Client: The target is a hemerythrin-like domain-containing protein from Gammaproteobacteria. The site is mostly helical, with some loop residues.

Target sequence: MNPELDQFLSSMKKTMEEVVIPNLTDSFAIEQAGIVAATLGYLETIHDKVFHYELFENSEYKNILLKTLDIFAGDTDDDQLCAALARIKDHFAHDKPEDQTPLRSYKFIRGSNENMKEMLCELIQLQPGMDATARNEFEMLLKPFYQAIEKRERAWVKALGFDPEADQLPDVADILYQDDLLRFNPGSGA

Starting minibinder: LLEKIYFTIDIAEQFKTPEEAKRYIIVAIFLNKHMLKLAAPLDDEVIAAVKELDEVQKEYEAS

Co-folded model of the target and the binder:
């Protein structure tokens, strides 16, 4: 498609920086124009990754919830926990873990991810009702998962320039596209 | 948008060290200020919210 989305974003940012901002004298207007320019630059860096970000999260949340079902495969006496586990199974009937998610719309994947986030939050709130062994397994499962979420979410907004430790963060592309087969690299063999 | 960002922070707090939590909260404050200023820069409630976030940020950075 011509023009491409990045061409629009790049051109609007350039117009703000080279034409609009230099011709403003009001400090509030200059600040607002700067926020717009920064936002356009940010969108330029992430616009082509938005769907793949949601696909990555869909896979990660499915994996963590499947492992949670394994922890609680036996019977439990807690009625709220039983209901929460049943909701996970019902969710997977509508968005199967084995499905080819790239064939789903962005809205479908985003909606599935929001539902899985809500279900995980419910499980975290139900921890007092878990058997001590199962609760420990659940906590050991979640700790590295949330450490990865922090790094991924910080990397996602890194280009906005707010993170004081941005130099220590990976590029979000290195998180989303870890396999070279996910990148177009003609002549890769070096 | 703001609720989604705070929701993610709330989920993660249980599994963070105090240092990791402080770092994440500071980034979330900056992002929330950015989005508020972009969405409604002249709204009196937004202006007050941004000022309150500025004070919260100063307290975190001073501690």
């Amino acid at each position: 498609m011509n023009p491409e989305l990045d061409q629009f974003l790049s051109s609007m940012k350039k117009t703000m920086e080279e034409v609009v901002i230099p011709n403003l004298t009001d400090s509030f207007a200059i600040e607002q124009a700067g926020i717009v320019a920064a936002t356009l630059g940010y969108l330029e860096t992430i616009h082509d990754k938005v769907f793949h970000y949601e696909l990555f999260e869909n896979s990660e949340y499915k994996n963590i919830l499947l492992k949670t079902l394994d922890i609680f495969a036996g019977d439990t006496d807690d009625d709220q926990l039983c209901a929460a586990l049943a909701r996970i199974k019902d969710h997977f009937a509508h968005d199967k873990p084995e499905d080819q998610t790239p064939l789903r719309s962005y809205k479908f994947i985003r909606g599935s991810n929001e539902n899985m986030k809500e279900m995980l939050c419910e499980l975290i709130q139900l921890q007092p009702g878990m058997d001590a062994t199962a609760r420990n397994e659940f906590e050991m499962l979640l700790k590295p998962f949330y450490q990865a979420i922090e790094k991924r979410e910080r990397a996602w907004v890194k280009a906005l320039g707010f993170d004081p430790e941005a130099d220590q963060l990976p590029d979000v592309a290195d998180i989303l596209y870890q396999d070279d087969l996910l990148r177009f690299n003609p002549g890769s063999g070096a | 948008l703001l609720e989604k960002i705070y929701f993610t922070i709330d989920i993660a707090e249980q599994f963070k060290t105090p240092e990791e939590a402080k770092r994440y909260i500071i980034v979330a404050i900056f992002l929330n200020k950015h989005m508020l200023k972009l969405a409604a820069p002249l709204d009196d409630e937004v202006i007050a919210a941004v000022k309150e976030l500025d004070e919260v940020q100063k307290e975190y950075e001073a501690s």

How should I read the trials?

Consultant: The structures are computer models, and the effects on binding are predicted from them rather than measured. Each trial makes one substitution in the best design so far, and it carries forward only if predicted affinity increases.

Client: In the binder's second helix, F30 rests against target F162. What happens with F to L at position 30?

Consultant: Predicted affinity increases, so L30 is kept. Leucine still meets F162, while binder R23 stops packing against target R154. A smaller hydrophobic side chain may fit this target loop more comfortably, though the contacts don't clearly explain the gain.

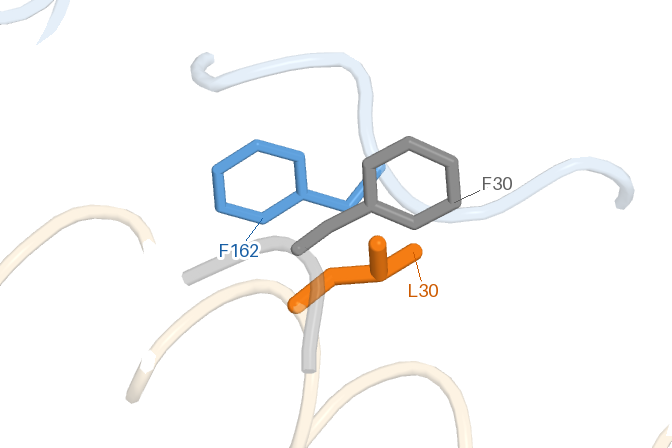
F to L at position 30 beside target F162, with the old side chain gray, the new one orange and target residues blue. The close-ups each come from a single predicted structure, whose polar contacts are dashed; the text goes by what most predictions agree on, which may be fewer bonds.

Client: Binder I11, in the first helix, touches target I124 and Y146. How does I to K at position 11 fare?

Consultant: It is expected to reduce affinity, and I11 stays. Lysine reaches the same residues, but probably pays a price for bringing a charge into hydrophobic surroundings.

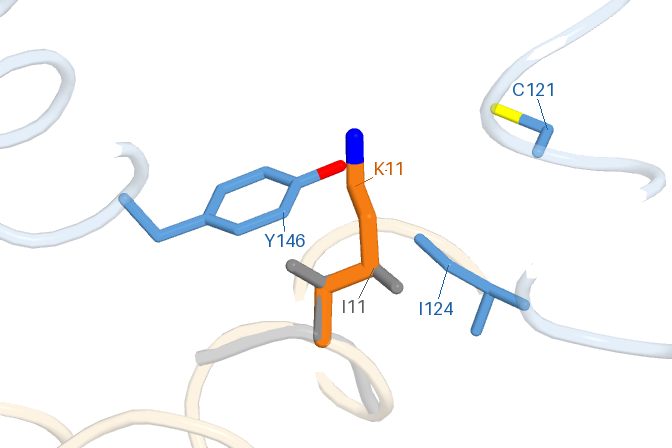
I to K at position 11, with target C121, I124 and Y146.

Client: What about P to H at position 41? That binder loop proline lies against target F28 and Q32.

Consultant: Predicted affinity decreases sharply. The binder can no longer be placed reliably on the target, so there are no new contacts to interpret. Proline's compact, rigid ring may matter to the loop's fit.

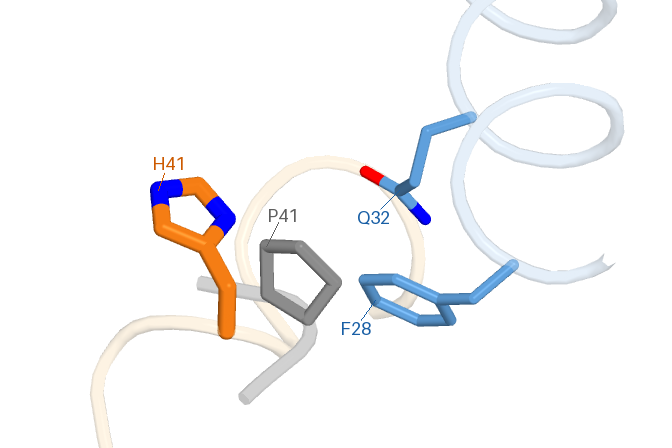
P to H at position 41, with target F28 and Q32.

Client: R23, in the binder's second helix, forms salt bridges with target E150 and E165 but sits near the like-charged R154. What does R to F at position 23 do?

Consultant: Predicted affinity is about unchanged, so R23 remains. Phenylalanine lies against target P164 and E165. Binder F7 and F15 lose contact with target Q125 and E139, respectively, and binder E20 is no longer close to target E150. New packing and less charge repulsion may offset the lost interactions.

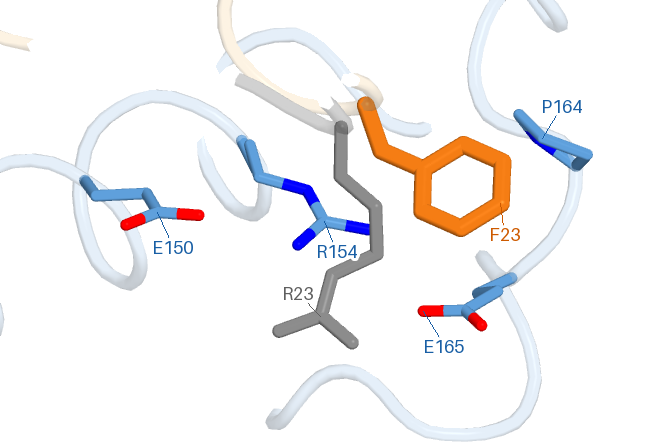
R to F at position 23, with target E150, R154, P164 and E165.

Client: L42, in the binder's loop, leans on target F28. And L to S at position 42?

Consultant: Predicted affinity holds roughly steady, and L42 stays. Serine only grazes F28, suggesting that this hydrophobic contact contributes little.

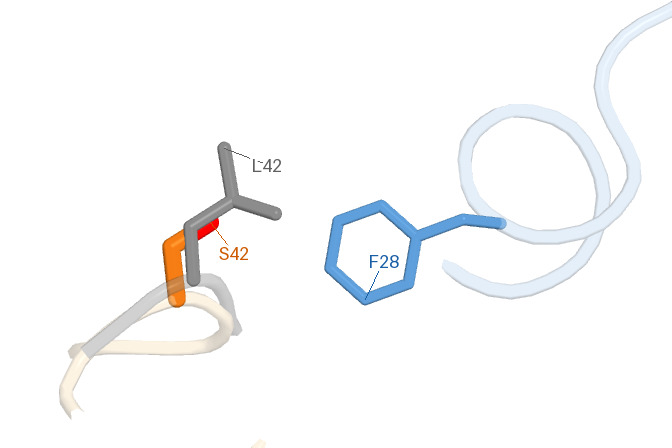
L to S at position 42, with target F28.

Client: Binder L38, in the second helix, meets target I35 and T39. What follows from L to Y at position 38?

Consultant: A large decrease in predicted affinity. Tyrosine touches both residues and target V36 too, but touching more need not mean fitting better. Its bulky ring and polar hydroxyl probably suit this helix face poorly.

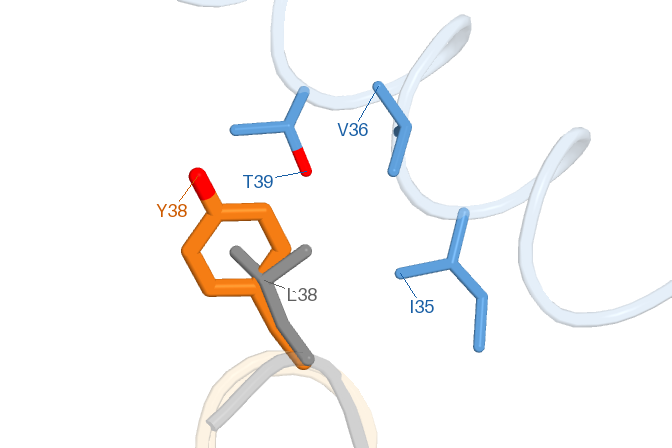
L to Y at position 38, with target I35, V36 and T39.

Client: Returning to the binder proline against target F28 and Q32, what about P to G at position 41?

Consultant: That is expected to reduce affinity. Glycine makes scant contact with either residue and may loosen the loop. With both a larger and a smaller replacement faring worse, proline's particular shape seems to matter.

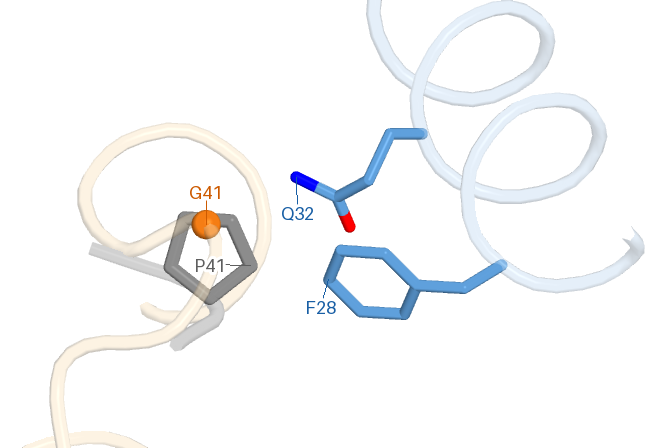
P to G at position 41, with target F28 and Q32.

Client: Next door, where binder L42 touches target F28, how does L to P at position 42 do?

Consultant: Predicted affinity decreases. Proline still meets F28, but binder L38 loses target T39 and binder P41 loses target Q32. Since serine is tolerated here, the likely cause is a backbone constraint that shifts the neighbours.

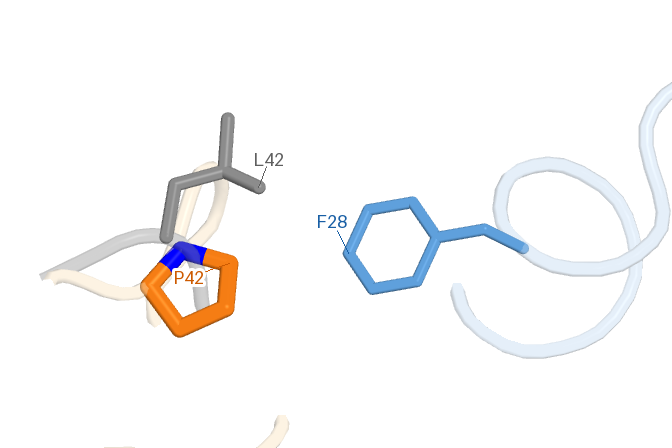
L to P at position 42, with target F28.

Client: K37, in the binder's second helix, has a salt bridge to target E31, a backbone hydrogen bond to Q32 and contact with I35. What comes of K to R at position 37?

Consultant: There is little change in predicted affinity, so K37 is retained. Arginine preserves those interactions and also packs against E31, while binder E20 is no longer near target E150. Either long, positive side chain appears to serve.

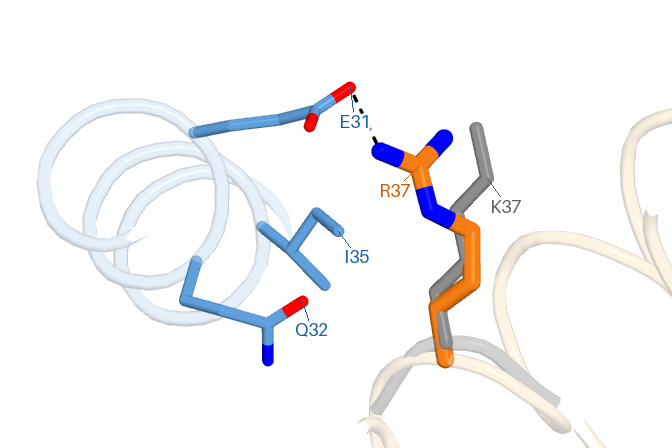
K to R at position 37, with target E31, Q32 and I35.

Client: On the same helix, binder H34 nestles among target I35, L160 and F162 and hydrogen-bonds to T39. What about H to D at position 34?

Consultant: Predicted affinity decreases. Aspartate keeps I35 and F162 but loses L160 and the hydrogen bond. Binder F7, Q14 and F15 also lose their respective contacts with target Q125, Q127 and E139. A short, charged side chain probably cannot fill this largely hydrophobic spot as histidine does.

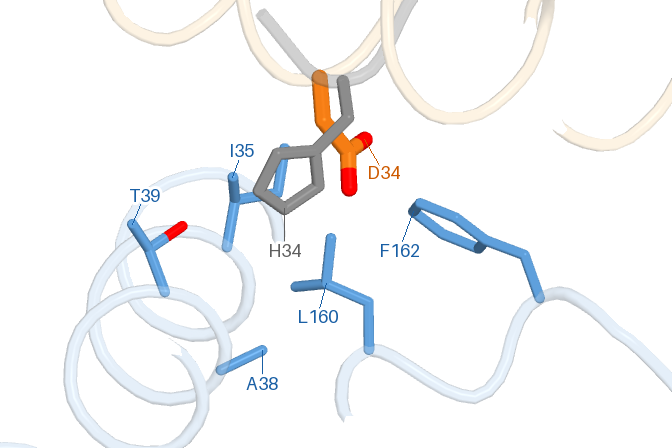
H to D at position 34, with target I35, A38, T39, L160 and F162.

Client: Binder Y24, also in the second helix, lies along target E150 and R154 and hydrogen-bonds to E153. How does Y to K at position 24 turn out?

Consultant: It is expected to reduce affinity greatly. Lysine touches E150 and forms a salt bridge with E153, but loses R154, and binder F7 loses target Q125. An added charge pair apparently cannot replace the ring's broad packing.

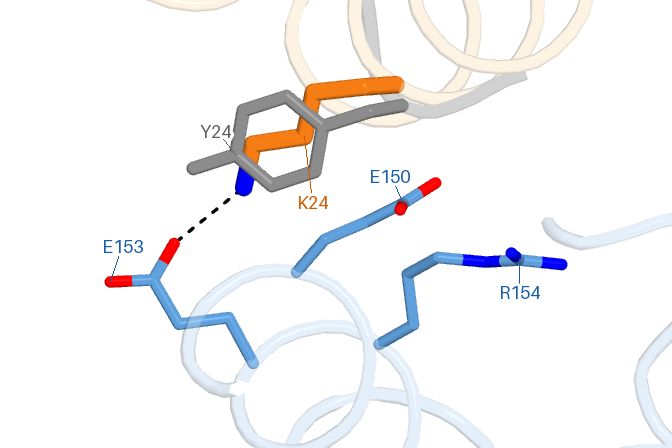
Y to K at position 24, with target E150, E153 and R154.

Client: In the first helix, binder F7 contacts target C121 and Q125. What does F to R at position 7 bring?

Consultant: It is expected to enhance affinity, and R7 joins the best design so far. Arginine keeps the C121 contact and forms a salt bridge with target E118, although binder K16 loses a hydrogen bond to the backbone of target Y146. The gain plausibly comes from pairing charges while the long side chain preserves some packing.

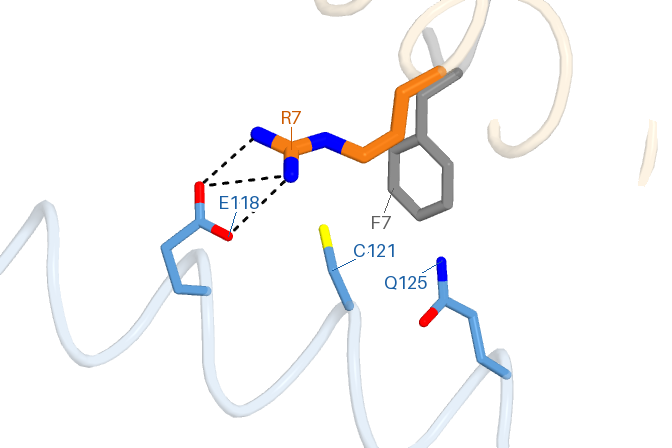
F to R at position 7, with target E118, C121 and Q125.

Client: Binder Y24 now rests against target E150, E153 and R154, still hydrogen-bonded to E153. What about Y to M at position 24?

Consultant: Predicted affinity decreases steeply, so Y24 stays. Methionine touches E150 and E153 but lacks the hydrogen bond and the R154 contact. Binder K16 regains its bond to target Y146 and binder R23 pairs with E150, without making up the loss. As with lysine, a flexible chain seems a poor stand-in for tyrosine's ring and hydroxyl.

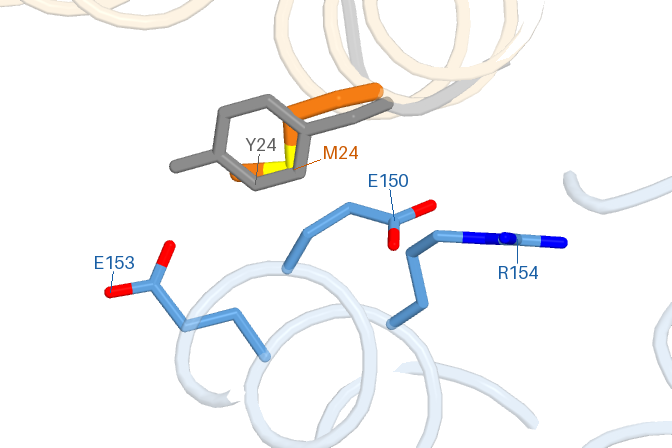
Y to M at position 24, with target E150, E153 and R154.

Client: K16 sits in a binder loop, touching target Y146 and E150. What happens with K to L at position 16?

Consultant: Predicted affinity increases, and L16 carries forward. Leucine keeps both contacts and adds target Q147. Binder E20 now touches and hydrogen-bonds to Q147, while binder R23 gains a salt bridge to E150 and stops packing against target E165. Better hydrophobic packing by Y146 and these neighbouring adjustments may both contribute.

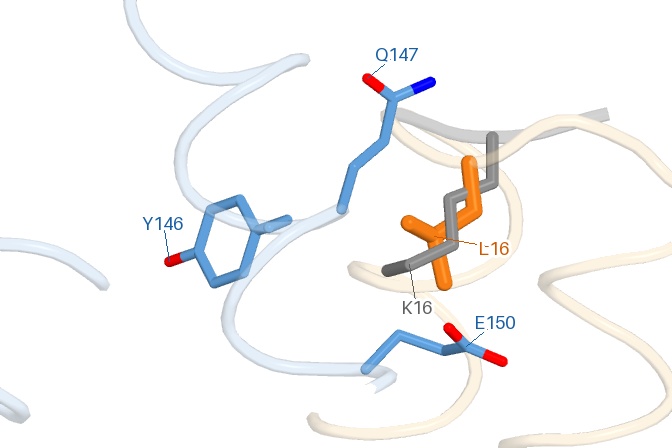
K to L at position 16, with target Y146, Q147 and E150.

Client: Given that contact and hydrogen bond to target Q147, what about E to A at position 20, in the binder's second helix?

Consultant: Predicted affinity stays about level, and E20 remains. Alanine loses Q147 and merely brushes target E150, while binder R7 loses contact with target C121. The hydrogen bond therefore seems dispensable.

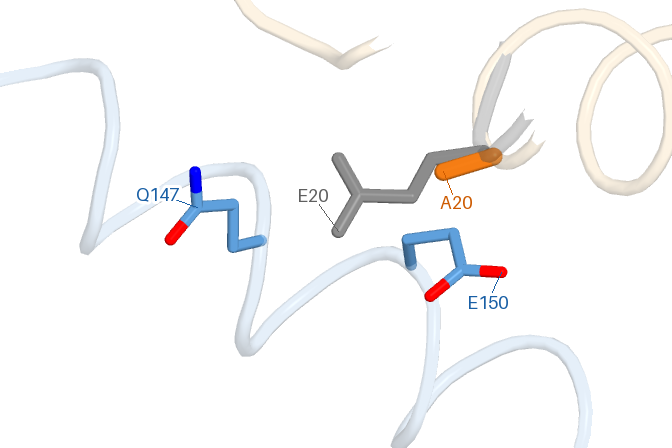
E to A at position 20, with target Q147 and E150.

Client: Which design is best overall?

Consultant: The one combining F to L at position 30, F to R at position 7 and K to L at position 16. Its predicted affinity is far higher than the starting design's, and its interface is modelled with confidence.

Final sequence: LLEKIYRTIDIAEQFLTPEEAKRYIIVAILLNKHMLKLAAPLDDEVIAAVKELDEVQKEYEAS

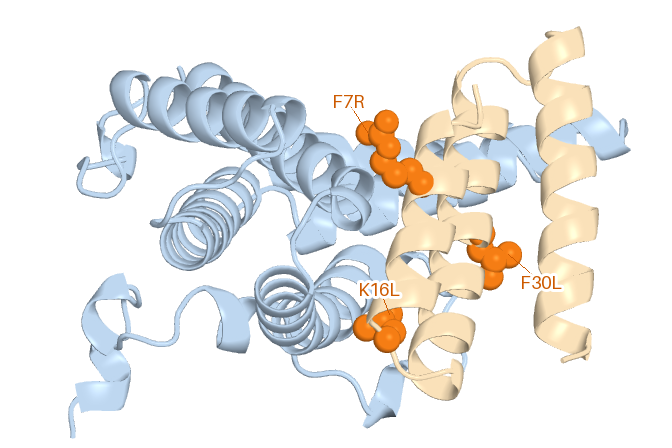
The whole final complex, with the target pale blue, the binder pale orange and side chains that differ from the start as orange spheres.

Client: So what does this target want from a binder?

Consultant: The predictions favor a binder whose second helix carries tyrosine at 24 against target E150 and E153, histidine at 34 bonding to target T39, and leucine at 38 against target I35, followed by a loop proline at 41 by target F28 and Q32. They also favor hydrophobic I11 and L16 around target Y146, leucine over phenylalanine at 30 beside target F162, and arginine at 7 paired with target E118.

Binder positions 20, 23 and 42 look more tolerant, and 37 accepts lysine or arginine. The predictions argue against lysine at 11 or aspartate at 34, where the surroundings are largely hydrophobic, and against a bulky ring at 38, flexible chains at 24, replacing proline at 41 or adding one at 42.